The starting design is an antibody Fv set against a largely helical patch of a nucleotidyltransferase domain-containing protein from Paenibacillus.

Target: MSIEESIIRQLSSHTYFNCEKLFIRGSYAFNLQNQYSDFDILVVSDDFIDLDIVTRKRILLKSLGENVEIKVDAICLSQKEYSYIFKISTDDSLNELKEVSL

Starting design: VH: QVQLVQSGAEVKKPGSSVKVSCKASGGTDKKLVISWVRQAPGQGLEWMGWILPYYGFPNYAQKFQGRVIITADESSNTAYMELNSLKSEDTAVYYCAKVEYRVSEDPDGPVTSYLDIWGQGTMVTVSS VL: DIVLTQTPLSLPVSLGDQASISCRSSQSLLNSDGNNMLHWYLQKPGQSPKLLIYKASNRASGVPDRFSGSGSGTDFTLKISRVEAEDLGVYFCSQSLQSPVFTFGAGTKLELK

In silico complex, binder last:
């Protein structure tokens, strides 16, 4: 089972938060990863509203559990925050996001 | 009022990397956007990329894609710009600057932006 | 990409002179909200750039009223009604219509004759 498939399975359970959108970023999005690459993701959920970034990442990592054996580097946004970042980002930066079906 | 304070000058050898910090202080609960701009001696200004330090999402200028890594530490409200595989032509003053953004709630509405507050600059010299 | 062309590149003046600096854009900088995404910065010797004018004609906080910006679309002008010693330095125009990308003109050096 790939790391991507493991993450999709864990987040699709919605046990700790409702994962509304999932994107892969960085080397794993483009198959440029090596054995030292972090697995970079961006997740969107309105369950993150009113939570600070540290708390959001803690909830995300709890959802992934011990079954994800690689270091995951995550950006955790509400829908409104995602919309804001999307509007102010370059096309090149947005094209580095690979949306994953949940 | 937001103030931007950058790390000190650096002298680097070709092929090495440099990491410049930009600490934001003061201000409000607003989502801060930090842009990076460099200026080679006797030359103009060149935009490198930006980040939202609180969220950690970076954007890169095409010229620097693959060589620059812009990161942030939300706990210290500090942005970082790392430039890899340095060459003599990377000798420059590196600035961070706050971006003033106004974004319409209309999905198709306009975005207004400009650089309003600048850090003091960090001289990076690349020489053998 | 949008190209900004500044003229002149060097502008020798005497103190008390009026100065005028032009910035021309390869494309209209008029945004859909009616604002021109053209900004002016001054970089004094040994200092970081500082914002003077945003959105073509709005003075930034603390900028004296002897500075004025005008123009729309592709042609923009920065005027200094009476040059003072503290006004010497390099003036850059910048566009942000392609936000978040910023591009800058080559600069106009305002210097004493």
């Amino acid at each position: 089972m790939s790391i991507e498939e493991s993450i999709i399975r864990q987040l699709s359970s919605h046990t700790y938060f409702n994962c509304e959108k999932l994107f892969i970023r960085g080397s794993y999005a483009f198959n440029l990863q090596n054995q030292y690459s972090d697995f970079d993701i961006l997740v969107v959920s309105d369950d993150f509203i009113d939570l600070d970034i540290v708390t959001r990442k803690r909830i995300l990592l709890k959802s992934l559990g011990e079954n994800v054996e690689i270091k995951v580097d995550a950006i955790c946004l509400s829908q409104k925050e995602y919309s804001y970042i999307f509007k102010i980002s370059t096309d090149d930066s947005l094209n580095e996001l690979k949306e994953v079906s949940l | 009022q937001v103030q931007l304070v950058q790390s000190g000058a650096e002298v680097k050898k070709p092929g090495s990397s440099v990491k410049v910090s930009c600490k934001a202080s003061g201000g409000t609960d607003k989502k801060l956007v930090i842009s990076w701009v460099r200026q080679a001696p006797g030359q103009g200004l060149e935009w490198m990329g930006w980040i939202l330090p609180y969220y950690g999402f970076p954007n890169y200028a095409q010229k620097f894609q693959g060589r620059v890594i812009i990161t942030a530490d939300e706990s210290s409200n500090t942005a970082y710009m790392e430039l890899n595989s340095l060459k003599s032509e990377d000798t420059a003053v590196y600035y961070c600057a706050k971006v003033e953004y106004r974004v319409s709630e209309d999905p198709d509405g306009p975005v207004t932006s400009y650089l309003d507050i600048w850090g003091q600059g960090t001289m990076v010299t690349v020489s053998s | 990409d949008i190209v900004l062309t500044q003229t002149p590149l060097s502008l020798p003046v005497s103190l008390g002179d009026q100065a005028s600096i032009s910035c021309r854009s390869s494309q209209s900088l008029l945004n859909s909200d009616g604002n021109n995404m053209l900004h002016w910065y001054l970089q004094k010797p040994g200092q970081s750039p500082k914002l003077l004018i945003y959105k073509a004609s709005n003075r930034a906080s603390g900028v004296p009223d002897r500075f004025s910006g005008s123009g729309s679309g592709t042609d923009f002008t920065l005027k200094i009604s009476r040059v003072e010693a503290e006004d010497l330095g390099v003036y850059f125009c910048s566009q942000s219509l392609q936000s978040p990308v910023f591009t800058f003109g080559a600069g106009t050096k305002l210097e004493l004759k």

Each chain is numbered sequentially, and residues not marked heavy or light belong to the target. In CDR-H2, heavy L52, Y55 and F57 gather around I85, while heavy N59 hydrogen-bonds to S89, T90 and S93. CDR-H3 meets Y84 and K87, and heavy W50, heavy Y101 and light P100 surround I88. All structures and effects on binding are computed predictions, with none checked by experiment.

## Mutant 1

Heavy G56S ranks lower than the starting design, which remains the parent sequence. The glycine only grazes I75, and the mutant has no reliable pose. Glycine may permit a backbone turn that serine strains.

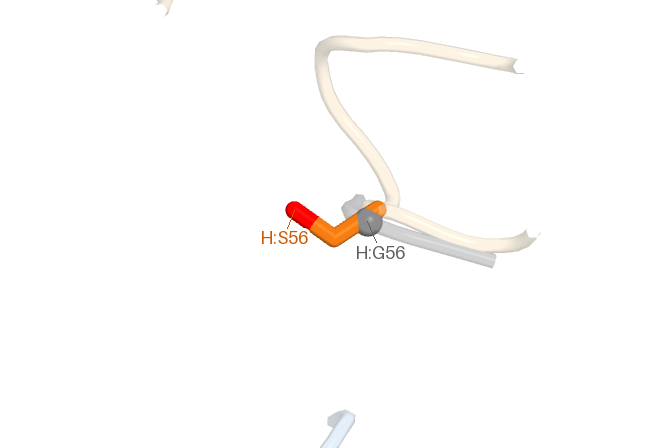
Heavy G56S, with no target residue near enough to draw; close-ups show old side chains in gray, new ones in orange and target residues in blue. Here and below, any dashes link polar atoms that lie close in one sampled model; a bond that most other predictions lack is treated as absent in the text.

## Mutant 2

Heavy Y54M, P110E and V111W together rank far lower. In the parent sequence, the tyrosine rests on I53, the valine lies against K87 and the proline brushes that same lysine. The mutant cannot be placed with confidence, and the three effects cannot be separated.

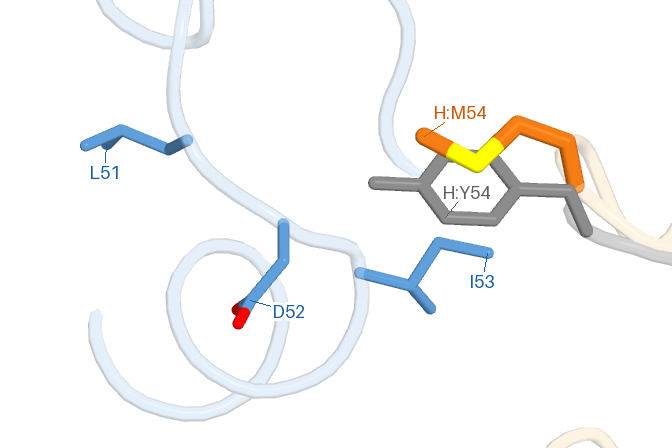
Heavy Y54M beside L51, D52 and I53.

## Mutant 3

Combining heavy P110W with light P100E gives a much lower rank. Heavy P110 scarcely reaches K87, whereas light P100 fits against I88, S89 and T90. The new pose is uncertain, but charge beside I88 or the loss of two loop-stiffening prolines could be costly.

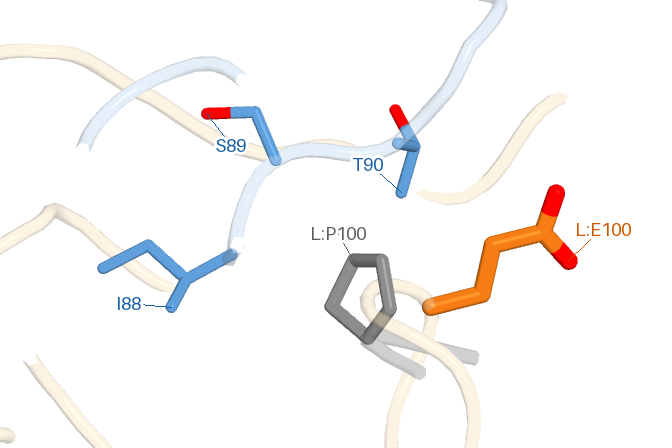
Light P100E beside I88, S89 and T90.

## Mutant 4

Heavy W50Q ranks higher and becomes the parent sequence. Tryptophan packs against I88, while glutamine hydrogen-bonds to its backbone. That bond appears to outweigh the lost ring contact, along with the packing heavy N59 gives up at S93.

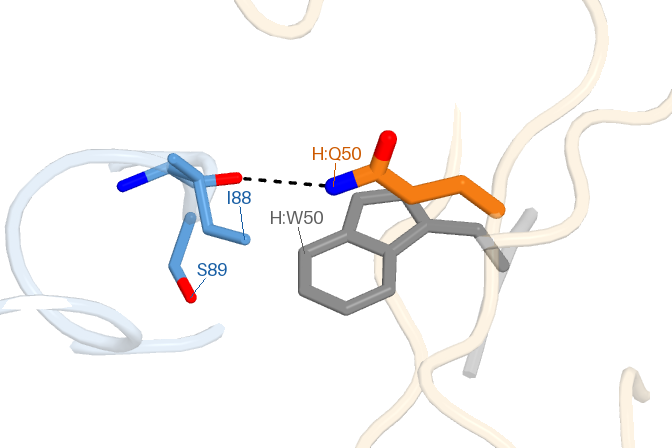
Heavy W50Q with I88 and S89.

## Mutant 5

With heavy V103I the rank is essentially unchanged, so valine stays. Both side chains lie against Y84 and K87, and the extra carbon finds no new partner. Elsewhere, a salt bridge between heavy E105 and K80 disappears.

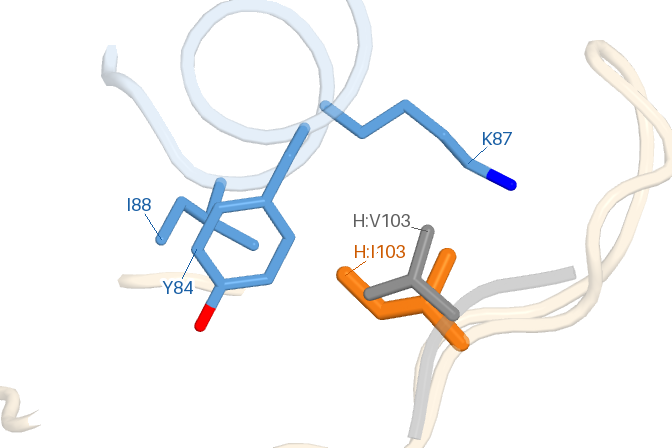
Heavy V103I near Y84, K87 and I88.

## Mutant 6

Heavy F57L ranks far below the parent sequence. The phenylalanine touches I85, S93 and L97, and without it no dependable pose emerges. Leucine is also hydrophobic, so the site probably needs the reach or flat shape of the ring.

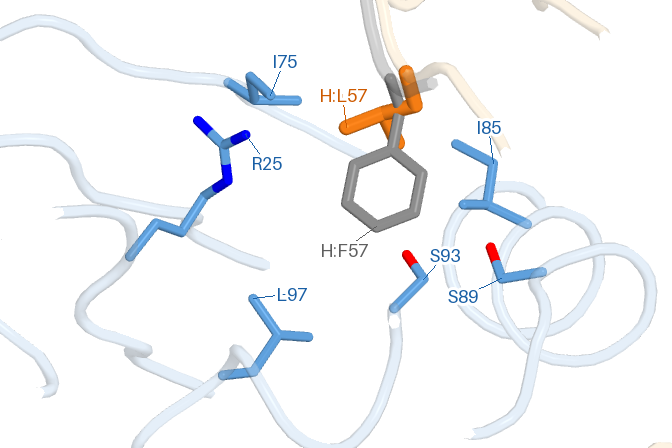
Heavy F57L among R25, I75, I85, S89, S93 and L97.

## Mutant 7

Heavy K31R ranks higher and is carried forward. The lysine has no lasting contact, and the arginine only skims Y84. Neighboring heavy K30, however, gains a salt bridge to E81, so the benefit may be indirect.

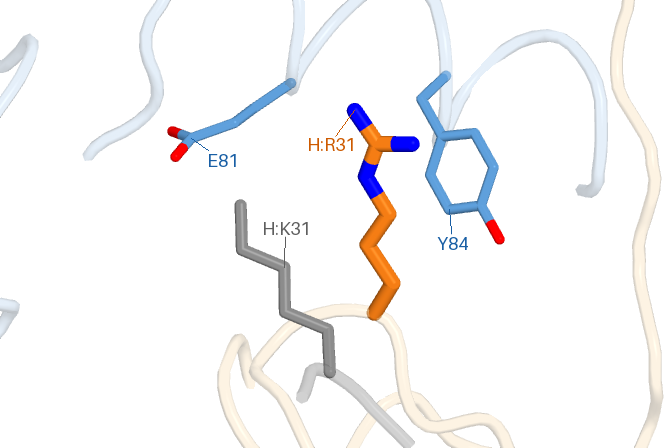
Heavy K31R near E81 and Y84.

## Mutant 8

The rank falls far lower with heavy P107L and light P100F. The heavy proline lightly touches K87, and the light one sits against I88 through T90. With no trustworthy pose for the mutant, contacts cannot explain the drop.

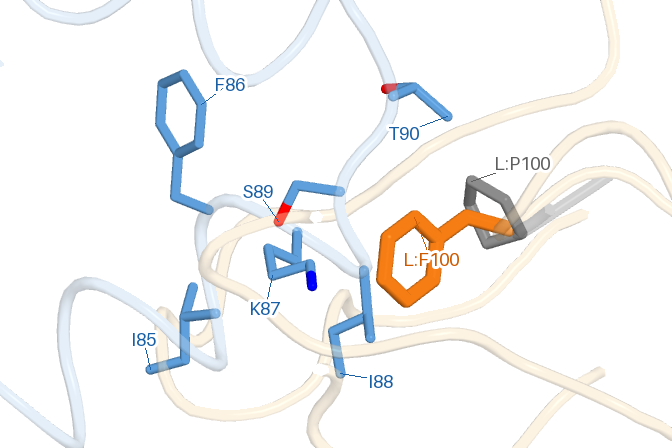
Light P100F laid onto the parent pose, beside target residues I85 through T90.

## Mutant 9

Heavy Y55F, heavy R102E and light P100L also rank much lower, leaving the pose unresolved. Heavy Y55 packs on L77, E81 and I85 and hydrogen-bonds to E81, which phenylalanine cannot do. Heavy R102 has no steady partner, but its charge reversal or the replacement of proline beside I88 could contribute too.

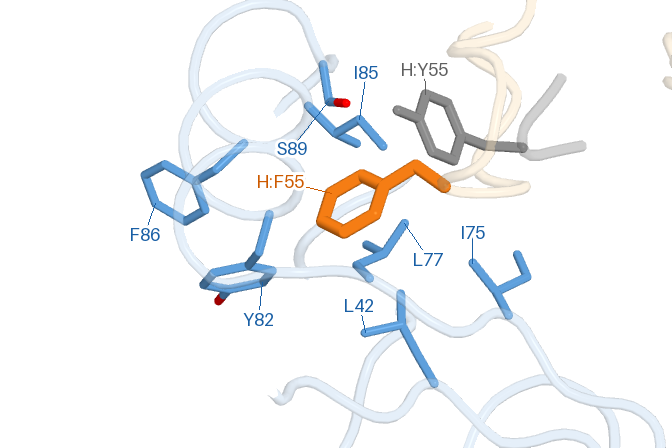
Heavy Y55F laid onto the parent pose, near L77, I85 and surrounding target residues.

## Mutant 10

Heavy Q50W, heavy P107L and light P100F rank higher, and all three enter the parent sequence. The restored tryptophan trades the backbone bond to I88 for packing on I88 and S89. Leucine extends the proline's faint contact across S83, Y84 and K87, while phenylalanine keeps only I88. Heavy N59 regains packing on S93, although the heavy K30 salt bridge is lost.

This mutant differs from mutant 8 only at heavy position 50. Glutamine is thus favored with the two prolines and tryptophan with their replacements, perhaps because the larger nonpolar side chains work as a group.

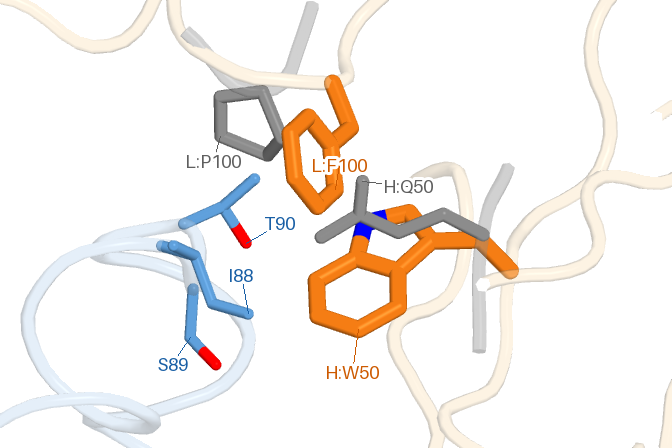
Light P100F and heavy Q50W around I88, S89 and T90.

## Mutant 11

Heavy Y101H with light F100L ranks higher again, and both are kept. Histidine preserves the tyrosine's hydrogen bond to Y84 without its packing, and leucine takes over at I88. Heavy R31 and L52 now pack on Y84, and the backbone of heavy Y60 bonds to S93, while heavy L107 loses packing on K87. Smaller side chains may let their neighbors settle closer, though neither mutation can be credited alone.

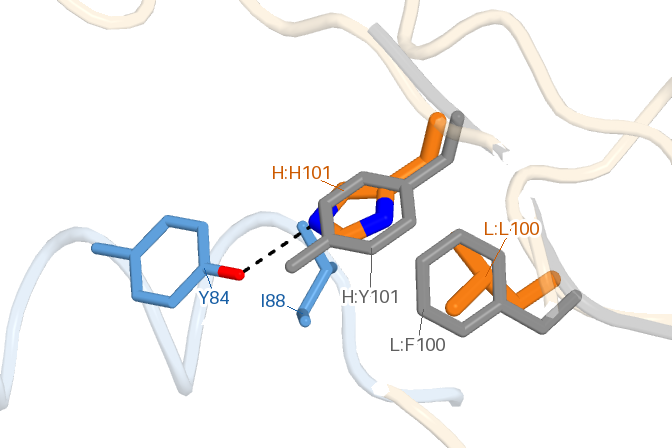
Heavy Y101H and light F100L with Y84 and I88.

## Mutant 12

Pairing heavy Y54Q with heavy N59K ranks far lower. Glutamine hardly reaches I53, where tyrosine packs. Lysine bonds to the S89 backbone and lies against S89 and N95, but abandons asparagine's bonds to T90 and S93. The bond from heavy Y55 to E81 and the packing of heavy F57 on L97 also vanish, suggesting a wider disturbance of CDR-H2.

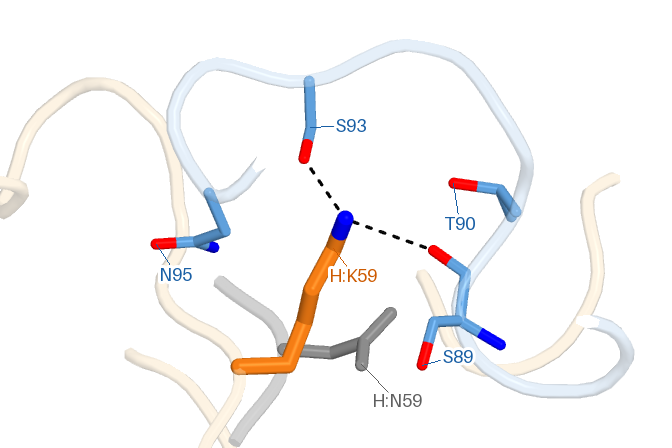
Heavy N59K with S89, T90, S93 and N95.

## Mutant 13

Heavy L52F, heavy N59L and light L100G rank lower. Phenylalanine adds I88 to leucine's contacts with Y84 and I85, and heavy H101 gains packing. However, leucine at heavy position 59 touches S93 without any of asparagine's hydrogen bonds, and glycine leaves little against I88. These losses plausibly outweigh the gains.

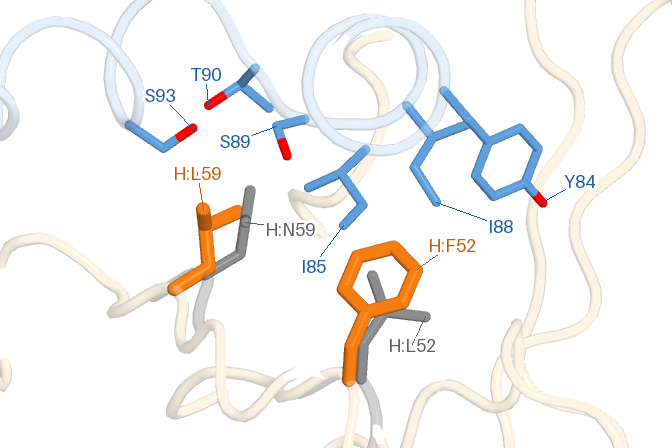
Heavy N59L and L52F with Y84, I85, I88, S89, T90 and S93.

## Mutant 14

Heavy L52P with heavy Y55K ranks much lower and yields no convincing pose. Both original residues pack on I85. Proline could distort the loop, while lysine puts charge where a ring covers L77 and I85.

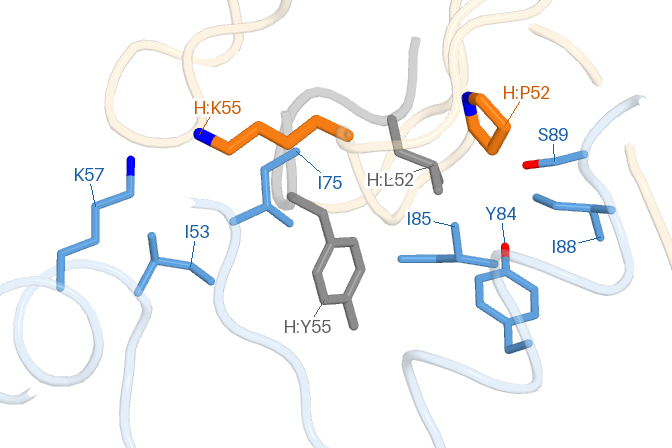
Heavy Y55K and L52P laid onto the parent pose, near Y84, I85 and surrounding target residues.

## What the target asks of a binder

Mutant 11 is the best design, ranking far higher than the start, with a confidently predicted interface. It carries heavy K31R, Y101H and P107L and light P100L, with tryptophan back at heavy position 50.

Final design: VH: QVQLVQSGAEVKKPGSSVKVSCKASGGTDKRLVISWVRQAPGQGLEWMGWILPYYGFPNYAQKFQGRVIITADESSNTAYMELNSLKSEDTAVYYCAKVEHRVSEDLDGPVTSYLDIWGQGTMVTVSS VL: DIVLTQTPLSLPVSLGDQASISCRSSQSLLNSDGNNMLHWYLQKPGQSPKLLIYKASNRASGVPDRFSGSGSGTDFTLKISRVEAEDLGVYFCSQSLQSLVFTFGAGTKLELK

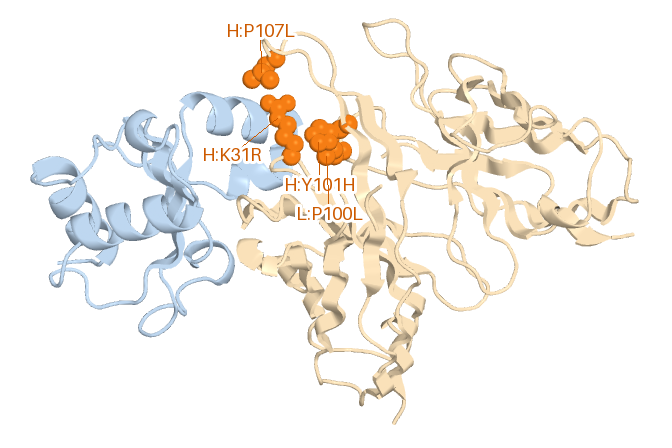
The final complex, with the target in pale blue, the binder in pale orange and side chains that differ from the start as orange spheres.

The predictions favor aromatic and aliphatic cover for the hydrophobic patch around I85: heavy F57, heavy L52 and heavy Y55, whose hydroxyl also serves E81. Heavy Y54 covers I53. The polar S89, T90 and S93 suit a compact donor and acceptor such as heavy N59. At I88, the favored combination is heavy W50 with light L100, while heavy R31, H101, V103 and L107 surround Y84 and the CDR-H3 backbone bonds to K87.

The models argue against shrinking heavy F57 or replacing heavy G56 with serine. Mutants altering heavy Y54, Y55, N59 or P110 also rank lower, though always with other mutations present. Heavy position 50, heavy position 107 and light position 100 are best chosen together, since the residue favored at the first depends on the other pair.